# Designing a nanobody against the acidic, proline- and cysteine-rich face of DPH3

The target is diphthamide biosynthesis protein 3 (DPH3), or possibly one domain of it. The site poses a mixed chemical problem. One side is acidic, with D4, E9, D10 and E12 close together. The other is a compact, mostly nonpolar patch made of Y3, Y22, P23, P25, C26 and L51. A binder has to satisfy the charges without wasting the greasy surface beside them.

All structures here, and all changes in binding, are a model's predictions; none was observed in an experiment.

Target sequence: MSYDDVEIEDMEWNEELQAYTYPCPCGDLFQITKDDLKLGEEIARCPSCSLYITVIYNIEDFSDHNRNNKPLQPSNPQSLTVA

The binder is a nanobody, numbered sequentially along the chain shown rather than by an antibody scheme.

Starting nanobody: QVQLVETGGGLVQAGGSLRLSCATSGFISNIKMEGWYRQAPGKERELVASIDSKGRTFYADSVKGRFTISRDNAKNTISLEMNSLKPDDTAVYYCNIKSYEGRYTDNWGQGTQVTVSS

Folding the sequences together gives this model.
Amino acid sequence: MSYDDVEIEDMEWNEELQAYTYPCPCGDLFQITKDDLKLGEEIARCPSCSLYITVIYNIEDFSDHNRNNKPLQPSNPQSLTVA
Amino acid sequence: QVQLVETGGGLVQAGGSLRLSCATSGFISNIKMEGWYRQAPGKERELVASIDSKGRTFYADSVKGRFTISRDNAKNTISLEMNSLKPDDTAVYYCNIKSYEGRYTDNWGQGTQVTVSS
């Protein structure tokens, strides 16, 4: 089905694209825009191949009533630590 | 401070074989993707093969069935076995390691020349 299930905290925010990105094995990046996340979209697609990932996130973190709140940025050291 | 060093390149006749190796000096934490790219004169660098953290491999269509990527975790190396080489495979080959420490970082080797003569 999807290539992987990826926590949004493991994705990198790209300011120019206004999208979260994640490495694709084809050498490009899976992408999902902030606008799509606000609409409940869970699929980040690669523009160069047919692979996609399922993005795991809490939609309430992207609700319009919290438009300036960005608690999901992957700057949280605890959530980025792998044993 | 981390260096990737490719070895195994050279001149080979069409139909021949080469094996490239990429050794890492230093430590890279949280490796997410490893791969081989190549760049021929006048062309953009292209992915040849990749291997992810779960061992899944991916190949460019032009090399499927001829090239094999592998990883040796004990030696901290990745390799590219290249069989049935064609003149079109002539390029500089680069190893690449993508890691994550708050951001995705590409680590590139300096490259090794592969030349396939007819």

In the starting model, the binder's CDR2 covered Y3, D4 and P25. K54 and R56 both formed salt bridges with D4, D52 hydrogen-bonded to Y3, S50 hydrogen-bonded to the backbone of P25, and F58 lay against Y3, P25 and L51. CDR3 covered the other half: Y100 and Y104 sat near D10, and R103 paired with E12. M33 in CDR1, L47 in the framework and K98 in CDR3 added contacts to P25, C26 and P23. This was the first template. Each variant below was compared with the template of its moment and replaced it only if predicted to bind more strongly.

## D52→I + Y104→D

This pair was predicted to diminish binding by a large margin, so the template stayed. In the template, binder residue D52 hydrogen-bonded to target Y3. Y104 did more: its side chain hydrogen-bonded to the backbone of D10, its own backbone bonded to E12, and its ring lay against E12, Y22 and P23. The model could place neither new residue reliably. A likely contributor is charge, since aspartate at 104 puts a negative group beside D10 and E12. The two swaps were not separated.

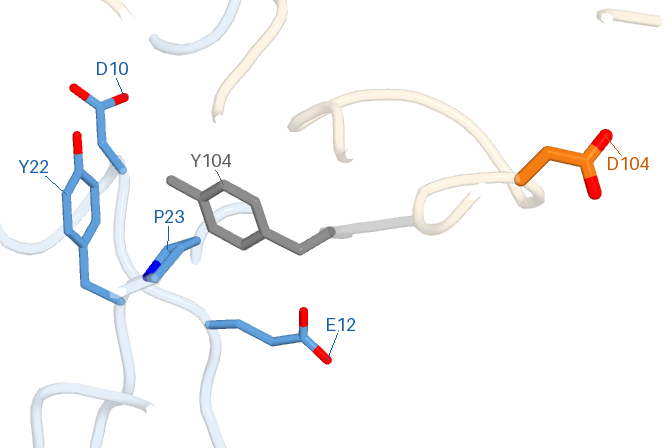
Close-up of Y104→D laid onto the earlier design's pose, with the old side chain gray, the new one orange and target residues D10, E12, Y22 and P23 blue. Here and below, any dashes link polar atoms that lie close in one sampled model; the discussion ignores those that don't recur across predictions.

## Y104→L

Predicted binding was weaker for this single swap, and the template was kept. It tested the same CDR3 position with a nonpolar side chain in place of a charged one. Leucine is greasy enough for Y22 and P23, yet the model did not settle on a dependable position for it. The probable reason is that leucine has no aromatic ring to cover the surface that tyrosine had covered.

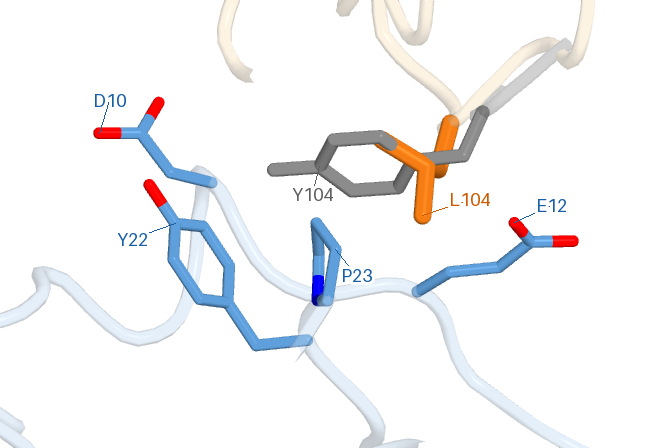
Close-up of Y104→L beside target residues D10, E12, Y22 and P23.

## F58→H

This CDR2 swap was also predicted to diminish binding, and the template did not change. F58 had rested on Y3, P25 and L51, a wholly nonpolar role. Histidine keeps a ring, but a smaller and more polar one, which probably suits that patch less well. Its modelled position was too uncertain to show which contacts survived.

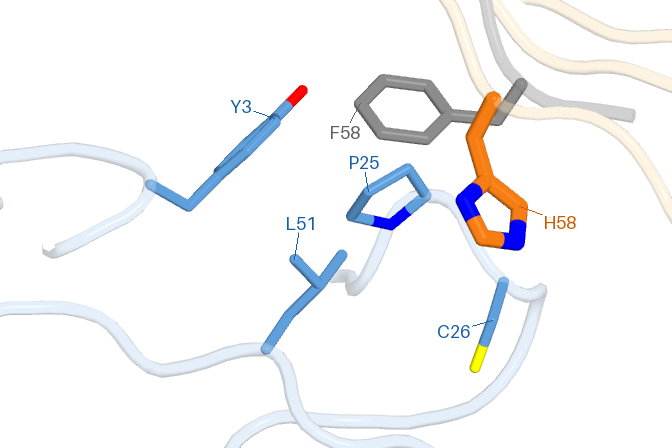
Close-up of F58→H beside target residues Y3, P25, C26 and L51.

## F58→I + G102→Y

Predicted binding was far weaker with these two swaps, and the template remained in place. Isoleucine at 58 is nonpolar but lacks a flat ring to lay on Y3 and P25. At 102, in CDR3, glycine had made no steady contact with the target, and tyrosine added a large side chain there. Neither new residue was placed with confidence, so the loss could come from either swap or from both.

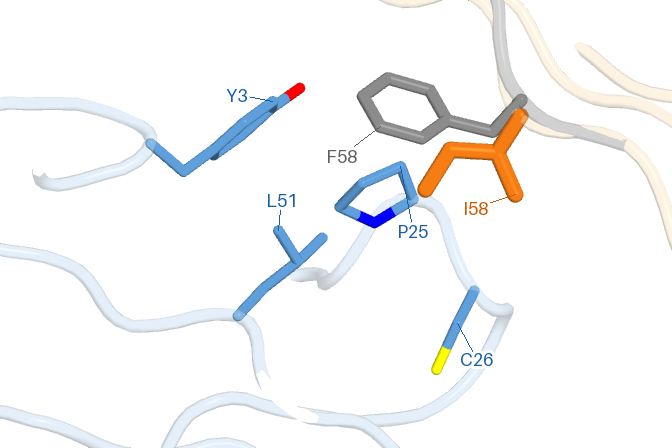
Close-up of F58→I laid onto the earlier design's pose, beside target residues Y3, P25, C26 and L51.

## K54→Y

This single swap in CDR2 was predicted to diminish binding greatly, so the template was retained. K54 had one job at the interface, a salt bridge with target D4. Tyrosine carries no positive charge and cannot replace that pairing, which is the simplest explanation for the drop. R56 also paired with D4 in this template, but its presence did not rescue the variant. No trustworthy position emerged for the tyrosine.

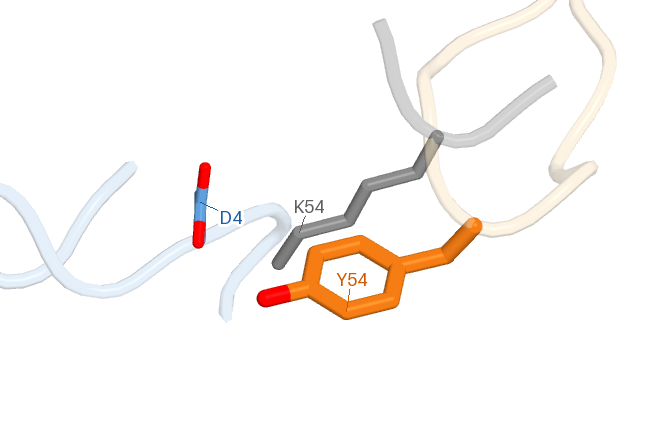
Close-up of K54→Y beside target residue D4.

## R56→N + F58→Y

The pair was predicted to weaken binding by a wide margin, and the template was not replaced. R56 had been busy: a salt bridge with D4, a hydrogen bond to the backbone of Y3, and packing against Y3. Asparagine is short and neutral, so it offers neither the charge nor much surface. Tyrosine at 58 was the milder change, adding a hydroxyl to the ring. The model gave no firm position for either residue, and this result alone cannot divide the blame.

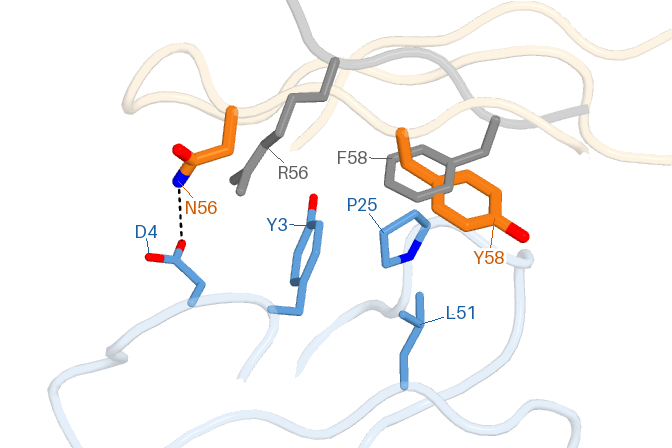
Close-up of R56→N and F58→Y beside target residues Y3, D4, P25 and L51.

## R56→F

This swap was predicted to boost binding by a large margin, and the variant became the new template. Phenylalanine gave up the arginine's salt bridge with D4 and its hydrogen bond to the backbone of Y3. In return it packed against both Y3 and P25, and neighboring D52 now packed on Y3 as well. K54 still held D4. The inference is that an aromatic side chain suits the tyrosine and proline here better than a second positive charge suits D4.

Other contacts shifted too. In the new template F58 lay on P25 and C26, M33 reached P23 as well as P25, and R103 kept only a marginal contact with E12.

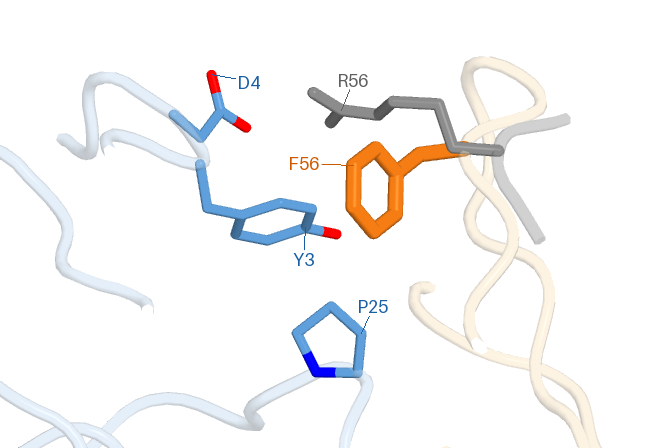
Close-up of R56→F beside target residues Y3, D4 and P25.

## F56→Y + Y104→H

Predicted binding was much weaker for this pair, and the template carried on unchanged. F56 had been packing on Y3 and P25, while Y104 kept the role it had from the start, touching D10, E12, Y22 and P23. Histidine at 104 is smaller and more polar than tyrosine, a plausible handicap against Y22 and P23. Neither replacement had a reliable modelled position, and the pair does not show how much each swap cost.

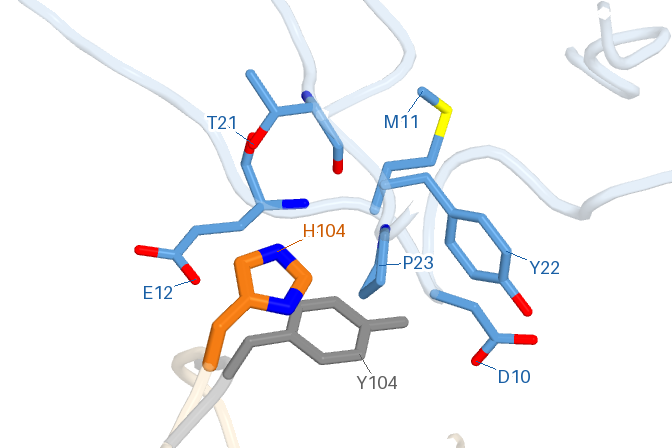
Close-up of Y104→H laid onto the earlier design's pose, beside target residues D10, M11, E12, T21, Y22 and P23.

## F58→H + Y104→L

Together these swaps were predicted to diminish binding sharply, leaving the template as it was. Each had already been predicted to weaken binding alone, in the starting design. Here histidine replaced a ring lying on P25 and C26, and leucine replaced the tyrosine spanning E12, Y22 and P23. Both sites lost a large aromatic side chain, which probably matters on this surface. The model was unsure where either new residue would sit.

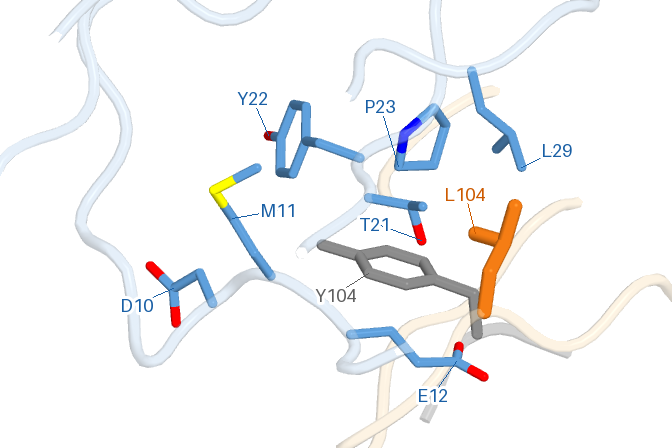
Close-up of Y104→L laid onto the earlier design's pose, beside target residues D10, M11, E12, T21, Y22, P23 and L29.

## F58→Y

Predicted binding was essentially unchanged by this swap, and the template was kept. Tyrosine packed on P25 and C26 just as phenylalanine had. The only recorded loss was elsewhere, where Y104 no longer packed on E12. The likely reading is that position 58 needs the aromatic ring and tolerates an added hydroxyl without profiting from it.

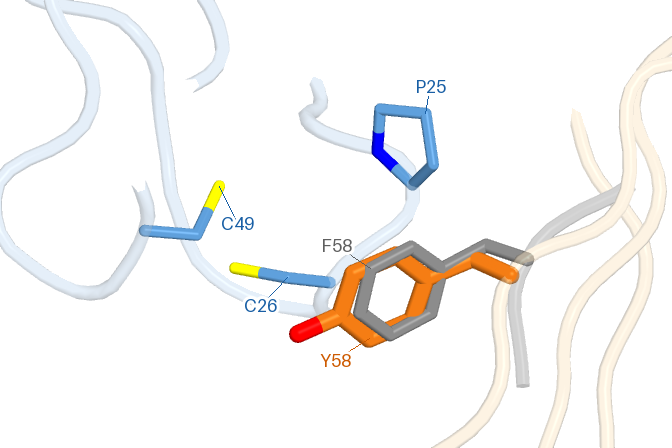
Close-up of F58→Y beside target residues P25, C26 and C49.

## F56→Y

This swap was predicted to diminish binding, so the template stood. The contacts do not explain why: tyrosine packed on Y3 and P25, exactly as phenylalanine had. The one chemical difference is the hydroxyl, and its polarity may be unwelcome in this nonpolar spot, though that remains a guess.

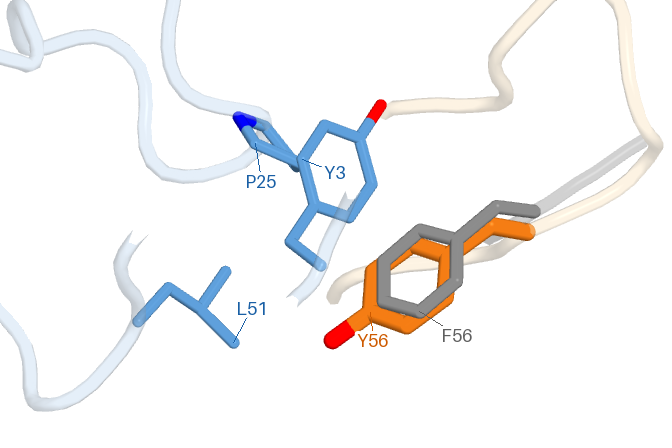
Close-up of F56→Y beside target residues Y3, P25 and L51.

## M33→Y + Y100→I

The pair was predicted to weaken binding greatly, and the template was retained. Taken alone, position 33 looked improved: tyrosine touched Y3, P23, C24 and P25 and hydrogen-bonded to the backbone of P23. At 100, isoleucine packed on D10 and Y22 but lost the tyrosine's hydrogen bond to the backbone of E9. The larger disturbance was in CDR2, where F56 lost its packing on Y3 and P25, and K54 lost its salt bridge with D4, which passed to K32. The new contacts probably did not repay those losses, but the swaps were not tested apart.

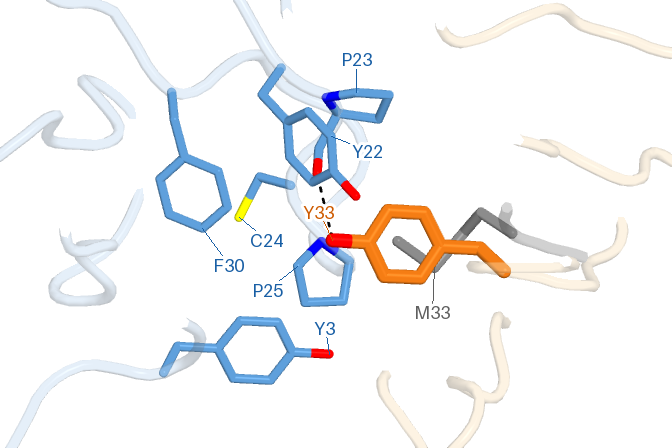
Close-up of M33→Y beside target residues Y3, Y22, P23, C24, P25 and F30.

## S50→V + R103→S

Predicted binding was far weaker here, and the template did not move. S50, in CDR2, had hydrogen-bonded through its side chain to the backbone of P25. Valine's side chain cannot form that bond, which may account for part of the loss. R103 had only a marginal contact with E12, so serine had less to give up there. Neither new side chain was confidently placed, and the individual costs remain unknown.

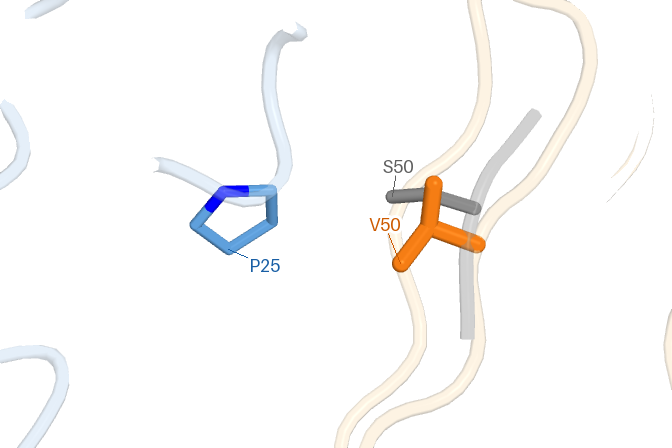
Close-up of S50→V beside target residue P25.

## F58→A + Y100→L

This pair was predicted to diminish binding by a large margin, leaving the template in force. Alanine is too small to cover P25 and C26 as F58 had. Leucine at 100 replaced a tyrosine that packed on D10 and hydrogen-bonded to the backbone of E9. Two aromatic rings were removed at once, a reasonable explanation for the drop, although neither replacement was modelled with confidence and their shares cannot be told apart.

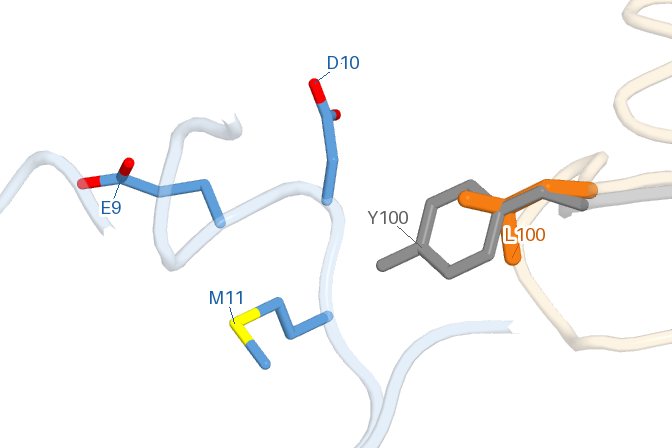
Close-up of Y100→L laid onto the earlier design's pose, beside target residues E9, D10 and M11.

## Y100→W + R103→F

Predicted binding was stronger with this pair, and the variant became the template. Tryptophan lost the tyrosine's hydrogen bond to the backbone of E9 but packed across D10, M11 and E12. Phenylalanine at 103 packed on E12, where the arginine had made only marginal contact. The broader aromatic surface in CDR3 probably helped, but the credit belongs to the pair, since neither swap was tried alone.

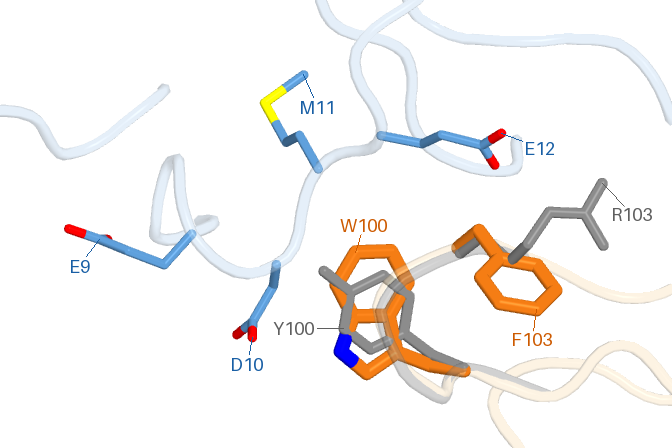
Close-up of Y100→W and R103→F beside target residues E9, D10, M11 and E12.

## M33→L + Y104→F

This pair was predicted to boost binding, and it was carried forward as the template. The contacts do not readily explain the gain, because the list became shorter. L33 kept P25 but lost P23. F104 lost the side-chain hydrogen bond to the backbone of D10, while keeping its own backbone bond to E12 and its packing on E12, Y22 and P23. Perhaps the ring's packing matters more than the hydroxyl, but the swaps came together and either could be responsible.

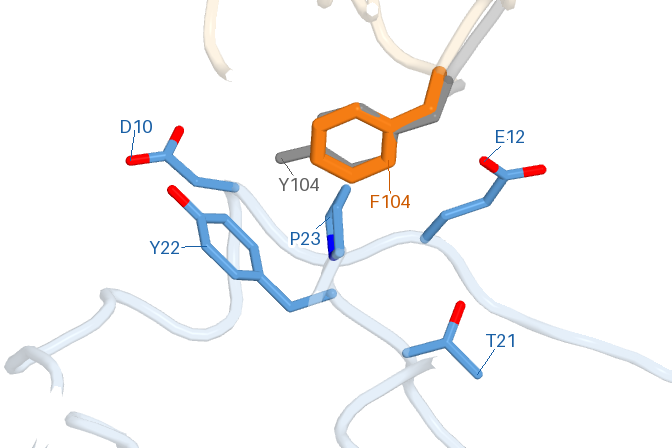
Close-up of Y104→F beside target residues D10, E12, T21, Y22 and P23.

## The resulting design

The best design overall was this last variant, which carried R56→F, Y100→W, R103→F, M33→L and Y104→F. Its predicted binding was far stronger than that of the starting nanobody, and its interface was modelled with confidence.

Final nanobody: QVQLVETGGGLVQAGGSLRLSCATSGFISNIKLEGWYRQAPGKERELVASIDSKGFTFYADSVKGRFTISRDNAKNTISLEMNSLKPDDTAVYYCNIKSWEGFFTDNWGQGTQVTVSS

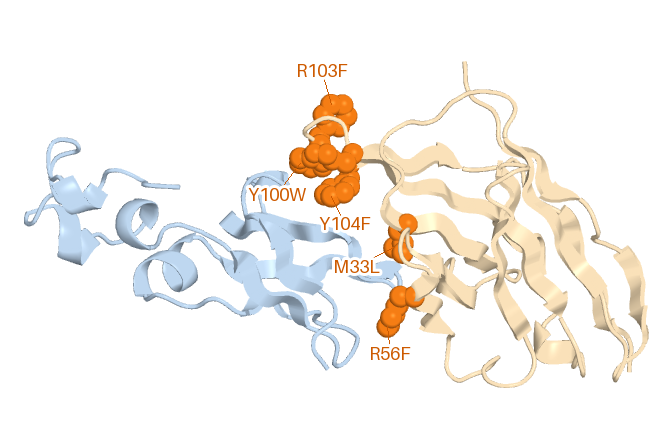
The whole final complex, with the target pale blue, the binder pale orange and the side chains that differ from the start shown as orange spheres.

## What this target wants from a binder

The predictions favor a binder that spreads aromatic side chains over the nonpolar patch and keeps a few well-chosen polar contacts. Position 56 gives the clearest lesson, because its swaps were isolated: phenylalanine against Y3 and P25 was favored over arginine, and also over tyrosine. Position 58 wants a large aromatic ring over P25 and C26. Phenylalanine and tyrosine were predicted to be equivalent there, histidine was worse, and isoleucine and alanine appeared only in pairs that did badly.

Position 104 also favors a large aromatic ring against Y22 and P23. Leucine was worse alone, while aspartate and histidine appeared only in losing pairs. Phenylalanine was in a winning pair, so the tyrosine hydroxyl does not look essential. At 100 and 103, tryptophan and phenylalanine look promising as a pair, and isoleucine or leucine at 100 came only with losses. The evidence for leucine at 33 is equally tied to its partner.

Among the polar contacts, K54 deserves the most protection: its salt bridge with D4 remained in the final model, and replacing it with tyrosine was predicted to be very costly. S50 and D52 are best kept too, with less certainty, since they were changed only in pairs. The swaps to avoid are those that remove the positive charge facing D4, add negative charge near D10 and E12, or put small or non-aromatic side chains where the rings at 58 and 104 lie.